# A nanobody against the helix-and-loop surface of RecX

The starting nanobody covered a surface of *Spiribacter* regulatory protein RecX where helices and adjoining loops set nonpolar side chains among arginines and acidic residues.

Target sequence: MADAPEESSPEAIRECCIRLLARREHSRLELQRKLEAREFPRAAIPAVLDALTEENLLSDQRFAEMFARTRCENGQGPMKIRADLQARGIDSAEIDRSLELVDDTWLDYCRAAWRRRFGVAPADRRDWSRQARFLAGRGFSAELVRRVLDETANEADNTDI

Starting nanobody: QVQLQQSGGGLVQAGGSLRLSCAASGRTSSIDAMGWFRQAPGKEREFVGGIRPRSGIITYADSVRGRFTISRDDAKATVYLQMNSLKPEDTAVYYCATDRYGFDDLRGGRSAIWGQGTQVTVSS

Modelled complex:
């Protein structure tokens, strides 16, 4: 059986990264931060991350695509997802691409988030503002929020039979 | 949606080998993890091993490391579990699973798609 790598060796850094990547995709910056938090030598990290990228084990592109898909399905809007990807070191071009590759329209995702949390048209102006604030807090633009809430108001006005 | 079809399994003597297959169909591009779980009578279902298709990273539970090997055929969207040096304690129903997020991280467990299960029995 091969010997375990030394605690601070490049091989030890690589093994830590492989363990993390086996659970989910990570951005390069996210892995760097986790390695620094584990007190691995900062000077040794870039070469390991470069090697993992060349081997296609580490990919900002895959991370961003997975992240956007996961978060929009969990009811988060594009403005929040963009901010979160920026914080994880993903560049603007990749963020744009990832937000365009989601399965449904952002209006559909906003409508789904509204239905999951509220499901009932706003009762008055104060309730409208409350519902709008929630959807905006999820990262949907004011335009999308207004369109969804206007849509629900029209459905309420068209009651019945 | 993704659908899983398992094949393989059966009865084998201790020390023997079996190969399980799991073929995915449907919207397979959304699969981020594929792997195997098993459940022995009276026990909780446990992870056996898995692969992350896009990166190719493979992991195994400690109890099977060195004896079981995961491989895949991308053209057929199929994952294989080669089980060697089988022991009676490997007796279980084996389930293939896929997930959009990984197996043990977050909400991925609730979004898992499971195969129908196949019995593996290892006689002493």
């Amino acid at each position: 059986m091969a010997d375990a790598p030394e605690e601070s060796s490049p091989e030890a850094i690589r093994e830590c990264c492989i363990r993390l990547l086996a659970r989910r995709e990570h951005s390069r910056l996210e892995l760097q931060r986790k390695l620094e938090a584990r007190e691995f030598p900062r000077a040794a990290i870039p070469a390991v991350l470069d090697a993992l990228t060349e081997e296609n084990l580490l990919s900002d592109q895959r991370f961003a695509e997975m992240f956007a898909r996961t978060r929009c399905e969990n009811g988060q809007g594009p403005m929040k997802i963009r901010a979160d990807l920026q914080a994880r070191g993903i560049d603007s071009a990749e963020i744009d691409r990832s937000l365009e590759l989601v399965d449904d329209t952002w209006l559909d995702y906003c409508r789904a988030a509204w239905r999951r949390r509220f499901g009932v048209a706003p009762a008055d102006r104060r309730d409208w503002s409350r519902q709008a604030r929630f959807l905006a807090g999820r990262g949907f633009s004011a335009e999308l929020v207004r369109r969804v809430l206007d849509e629900t108001a029209n459905e309420a006005d068209n009651t019945d039979i | 949606q993704v659908q899983l079809q398992q094949s393989g399994g059966g009865l084998v003597q201790a020390g023997g080998s079996l190969r399980l297959s799991c073929a995915a169909s449907g919207r397979t591009s959304s699969i981020d993890a594929m792997g195997w779980f098993r459940q022995a009578p009276g026990k909780e279902r446990e992870f056996v091993g898995g692969i992350r298709p896009r990166s190719g990273i493979i992991t195994y539970a400690d109890s099977v490391r060195g004896r079981f090997t995961i491989s895949r055929d991308d053209a057929k969207a199929t994952v294989y579990l080669q089980m060697n040096s089988l022991k009676p304690e490997d007796t279980a129903v084996y389930y293939c699973a896929t997930d959009r997020y990984g197996f043990d991280d977050l909400r991925g467990g609730r979004s898992a798609i499971w195969g129908q299960g196949t019995q593996v029995t290892v006689s002493s």

Binder CDR2 lay against target Leu21 to Arg24 and Leu57, while CDR1 and CDR3 reached the target helix bearing Met66, Arg69, Thr70 and Glu73. Numbering runs sequentially along each chain, without an antibody scheme. All structures and effects on binding were computed predictions, not measurements.

## Contacts across the CDR loops

The first candidate, D32V, R54D, T59H and G102D, scored far below the starting design. It gave up binder Arg54's salt bridge to target Glu65, but no reliable pose emerged to show which replacement mattered.

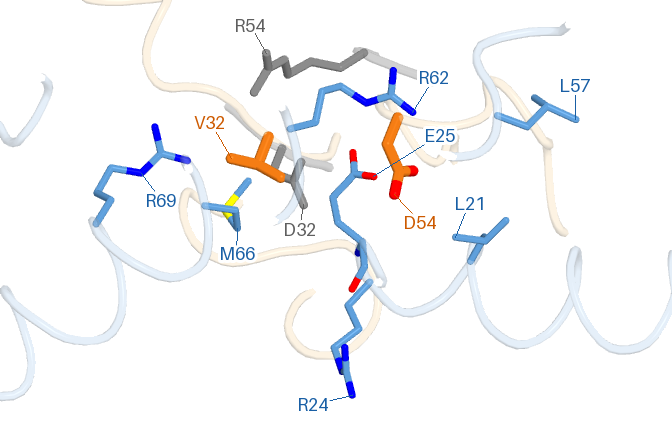
R54D and D32V overlaid on the earlier pose near target Glu25, Arg62 and Met66, with old side chains gray, new ones orange and target residues blue. Only one of the repeated predictions is pictured each time, with dashes for its possible hydrogen bonds; the text goes by what most predictions agree on, which may be fewer bonds.

With R54G and D105I, the modelled interaction got weaker. Glycine removed both the bridge to target Glu65 and a like-charge encounter with target Arg62, while binder Asp105 had only grazed target Arg23. The new placement was too uncertain to interpret.

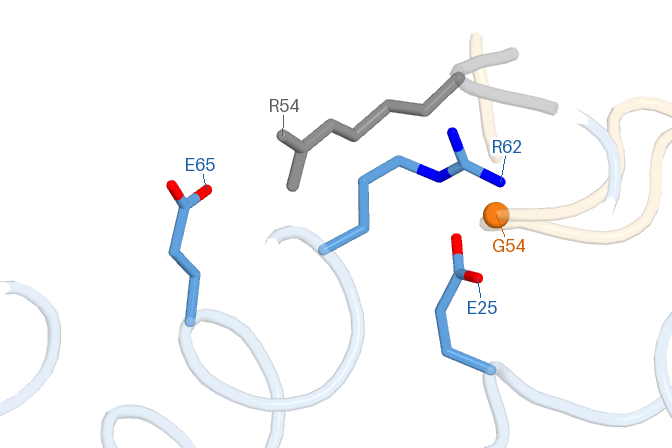
R54G overlaid on the earlier pose beside target Glu25, Arg62 and Glu65.

S55R with R100D came out far behind in the prediction, without a dependable pose. Binder Arg100 had paired with target Glu73 and Asp103, so aspartate plausibly turned attraction into repulsion.

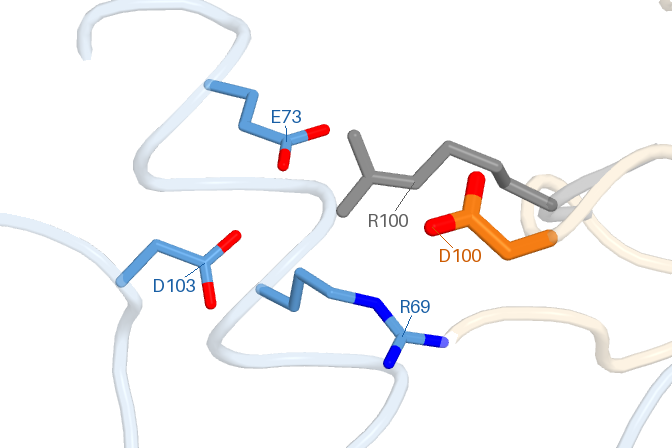
R100D overlaid on the earlier pose near target Arg69, Glu73 and Asp103.

A candidate combining S30T, R100M, Y101F and D105E scored far below the start and could not be placed reliably. Methionine could not keep binder Arg100's salt bridges, and phenylalanine lacked the hydroxyl for Tyr101's hydrogen bond to target Glu73. Their effects were not separated.

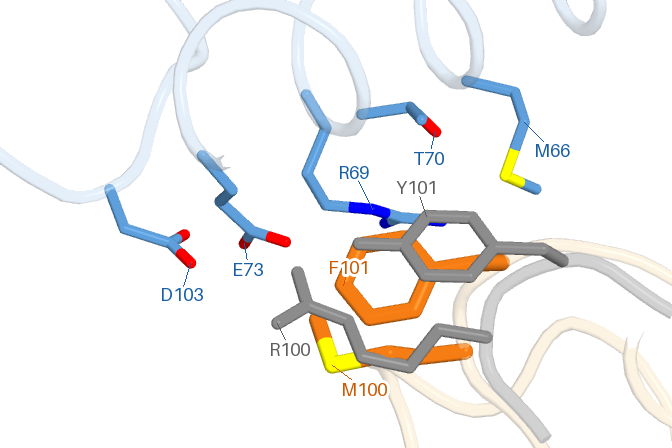
Y101F and R100M overlaid on the earlier pose near target Thr70, Glu73 and Asp103.

S30R, Y101F and F103V strengthened the modelled interaction, making this candidate the incumbent, the design on which further replacements were made. Binder Arg30 formed a salt bridge to target Asp103 as binder Arg27 lost its own. Phe101 rested against target Thr70 and Glu73, and binder Val103 met target Met66 and Thr70, where its predecessor had made no steady contact. The tyrosine hydrogen bond was evidently dispensable in this combination.

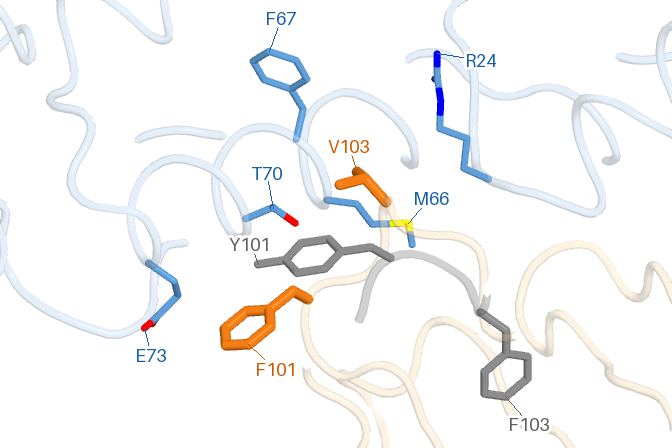
Y101F and F103V near target Met66, Thr70 and Glu73, with the old binder overlaid on the new pose.

## CDR2 and the neighbouring CDR1 contacts

P53L alone scored above the incumbent and was kept. Neither residue contacted the target steadily, so contacts did not explain the gain; removing proline's backbone constraint may have let CDR2 settle differently.

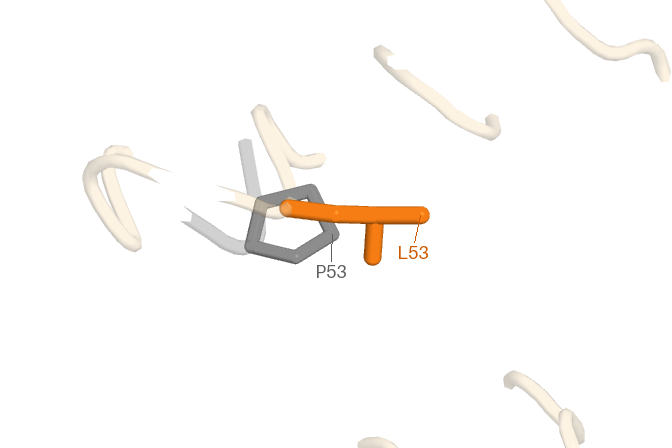
P53L, with no target residue close enough to draw.

R30D with R52M fell behind in the prediction. Binder position 30 traded its salt bridge to target Asp103 for a nearby like charge, a plausible penalty. Met52 lay against target Ala22, Arg24 and Glu25 but lacked Arg52's hydrogen bond to the backbone of target Arg23. New CDR3 contacts apparently did not compensate.

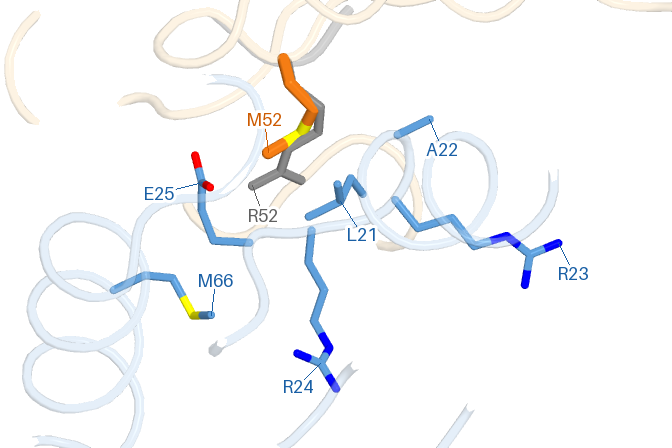
R52M beside target Ala22, Arg23, Arg24 and Glu25.

The pair I57M and T59F left the modelled interaction much weaker. Binder Met57 kept isoleucine's contacts with target Leu21, Ala22 and Leu57 and added Ile18, while Phe59 leaned on target Ala22. Added contact did not explain the loss, though these side chains may have fitted the nonpolar patch poorly.

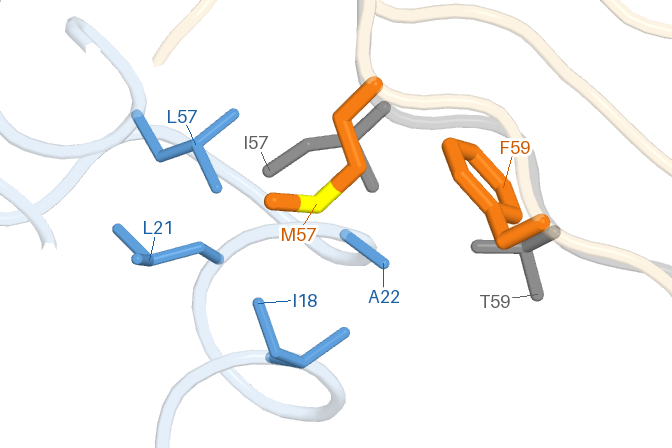
I57M and T59F against target Ile18, Leu21, Ala22 and Leu57.

D32S, R54G, D105I and R107D together came out ahead in the prediction and were carried forward. Binder Asp107 gained a salt bridge to target Arg23, and Gly54 removed a positive charge beside target Arg62, although the bridges from Asp32 to target Arg69 and from Arg54 to target Glu65 disappeared. R54G and D105I had lost as a pair, suggesting that their value depended on context or that the other replacements outweighed them.

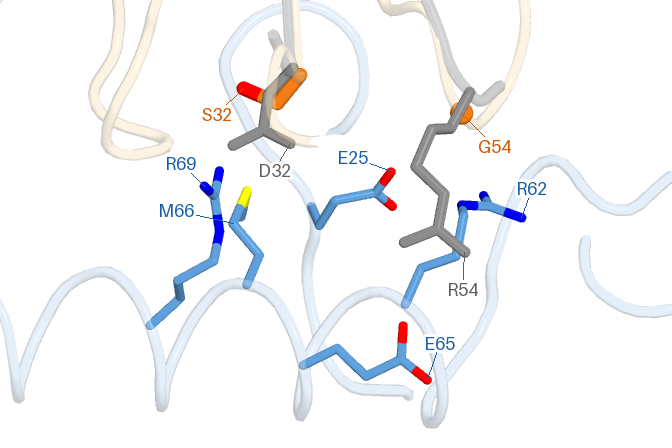
R54G and D32S near target Arg62, Glu65, Met66 and Arg69.

R30S scored about level with the incumbent and was not adopted. Serine gave up the salt bridge to target Asp103 and packing against target Arg69, but also relieved the like-charge approach to that arginine. These effects may have cancelled.

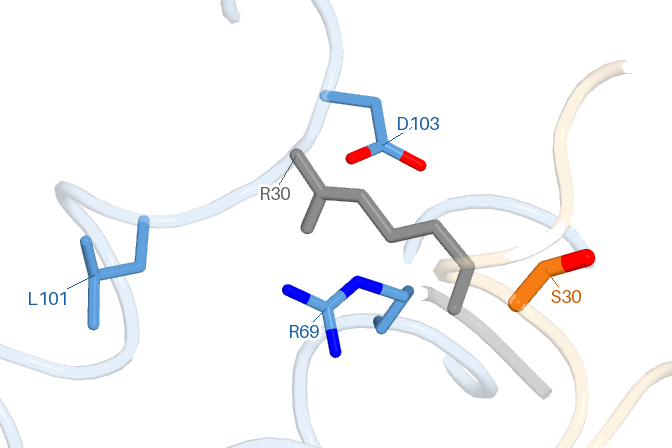
R30S near target Arg69, Leu101 and Asp103.

After the single replacement R52K, the modelled interaction became far weaker. Lysine preserved the charge and the hydrogen bond to target Arg23's backbone but lost packing against target Arg24; elsewhere, binder Arg30 and Ile57 lost packing against target Arg69 and Ile18, respectively. Shape therefore seemed to matter more than charge here.

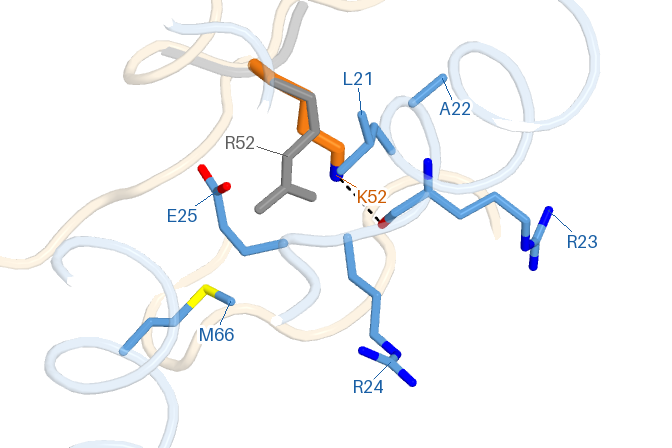
R52K beside target Ala22, Arg23 and Arg24.

## CDR3 and the target helix around Thr70

The candidate carrying D99S and S111Y scored above the incumbent and replaced it. Neither position touched the target steadily, before or after, so the benefit was probably indirect. Binder Arg30 gained a salt bridge to target Glu73, while Phe101 gained contact with target Glu25 and lost a backbone hydrogen bond to target Thr70.

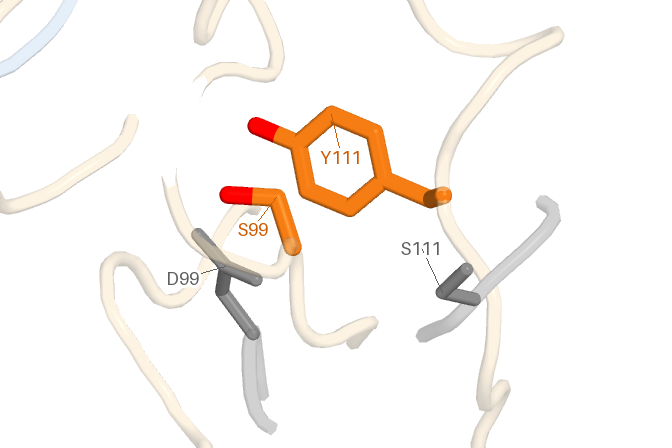
D99S and S111Y, with no target residue within drawing distance.

S55K plus F101R finished far behind in the prediction, with no trustworthy pose. Binder Ser55 had touched target Leu57, and Phe101 had nestled among target Glu25, Phe63, Met66, Phe67 and Thr70. Long, charged side chains probably suited these largely nonpolar surroundings poorly.

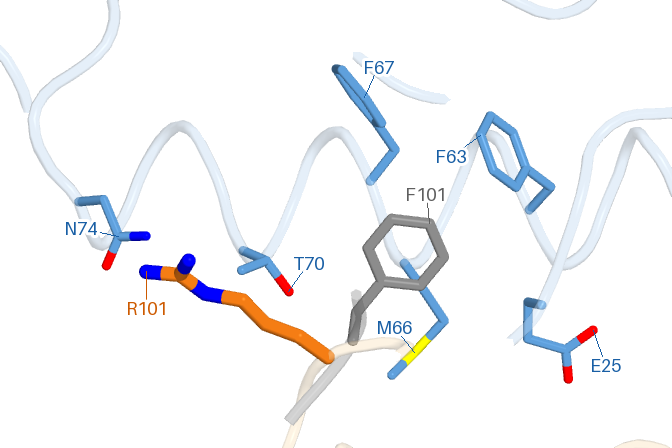
F101R overlaid on the earlier pose among target Phe63, Met66, Phe67 and Thr70.

Combining S29Y, S32T, R100F and F101Y greatly weakened the modelled interaction. Binder Phe100 lost arginine's salt bridge to target Glu73, and Tyr101 retained only target Thr70 from phenylalanine's packing partners. Either loss could have outweighed Thr32's closer contact with target Met66.

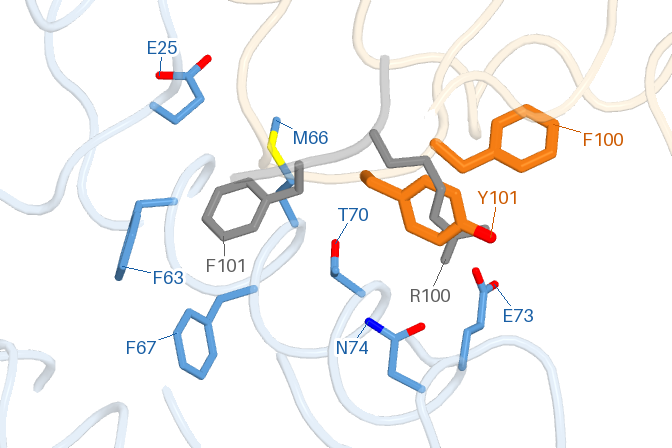
F101Y and R100F near target Phe63, Met66, Thr70 and Glu73.

## Binder position 52 and the target loop around Arg24

R52Q, G54L, V103T and D104N scored far below the incumbent. Binder Gln52 hydrogen-bonded to the backbone of target Ala22 and Arg23 but no longer packed against target Arg23 or Arg24. Neutral Asn104 also surrendered a salt bridge to target Arg23. Leu54's new contact with target Arg62 was apparently insufficient.

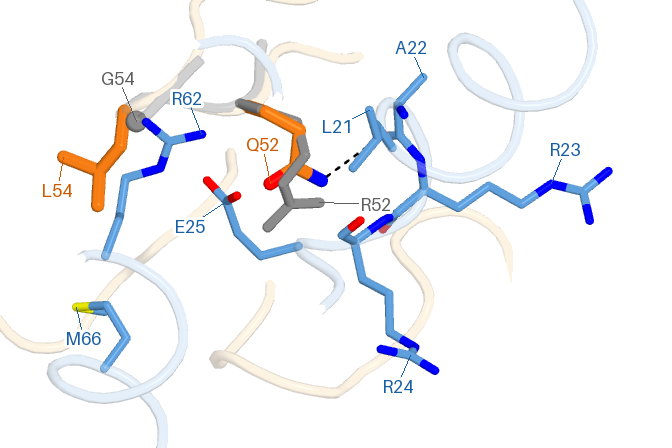
R52Q and G54L near target Ala22, Arg23, Arg24 and Arg62.

The prediction put R52D, G54S, I57W and V103Q far behind, with no settled placement. Aspartate may have been too short to reproduce binder Arg52's packing, and tryptophan too bulky for Ile57's site, but neither was tested alone.

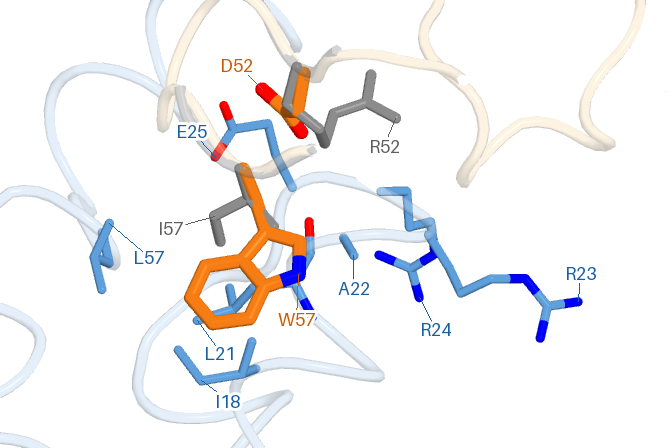
I57W and R52D overlaid on the earlier pose near target Leu21, Ala22, Arg24 and Leu57.

With I31L, M34V, R52M and F101V, the modelled interaction grew stronger, and all four were kept. Binder Met52 lost the hydrogen bond to target Arg23 but packed along target Ala22, Arg24 and Glu25. Val101 sat against target Arg69, Thr70 and Glu73, leaving phenylalanine's aromatic partners, while binder Arg30 and Arg100 gained backbone hydrogen bonds to target Arg69. Binder Leu31 and Val34 made no steady contact. No replacement could be credited alone, though the result hinted that R30D had contributed to the earlier loss with R52M.

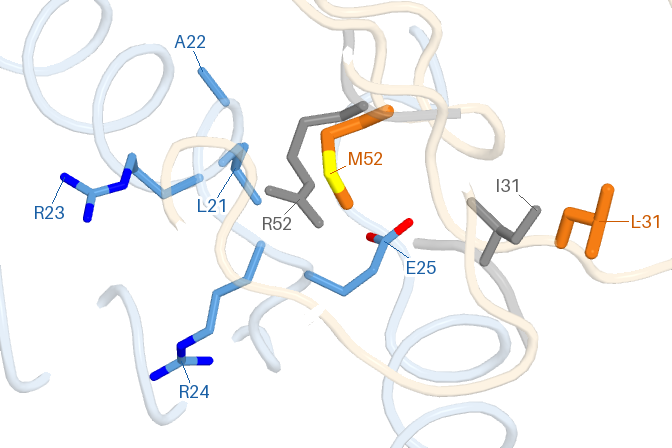
R52M and I31L, with target Leu21 through Glu25.

## What this surface wanted from a binder

That last candidate was the best overall, scoring far above the start with a confidently predicted interface.

Final nanobody: QVQLQQSGGGLVQAGGSLRLSCAASGRTSRLSAVGWFRQAPGKEREFVGGIMLGSGIITYADSVRGRFTISRDDAKATVYLQMNSLKPEDTAVYYCATSRVGVDILDGGRYAIWGQGTQVTVSS

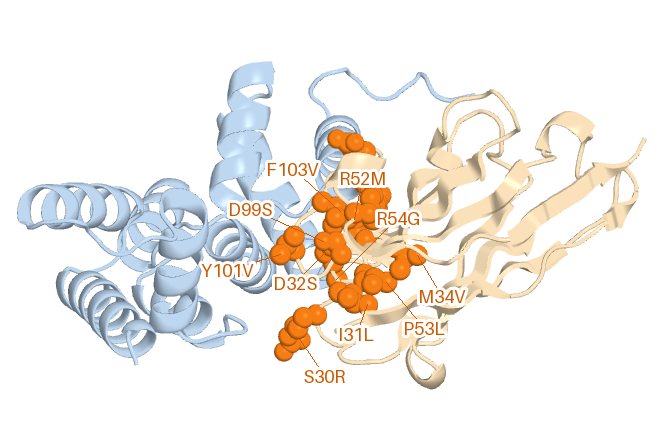
The final complex, with the target pale blue, the binder pale orange and side chains that differ from the start as orange spheres.

In CDR2, the predictions favored isoleucine at 57 against target Ile18, Leu21, Ala22 and Leu57, and a side chain at 52 that reached target Arg24, as methionine and arginine did. Acidic CDR3 residues suited target Arg23, which ended up held by binder Asp104's salt bridge and by Ile105 and Leu106.

Along the target helix, they favored arginine at binder position 100, within reach of target Glu73 or Asp103, and nonpolar valine or phenylalanine at 101 against target Thr70. Binder position 30 accepted arginine or serine, and small residues at 32 and 54 worked in combination.

The clearest thing to avoid was lysine at 52. With less certainty, because the replacements came in groups, the predictions also disfavored removing Arg100, acid at 30, arginine at 101, glutamine or aspartate at 52, and longer or bulkier side chains at 57 and 59.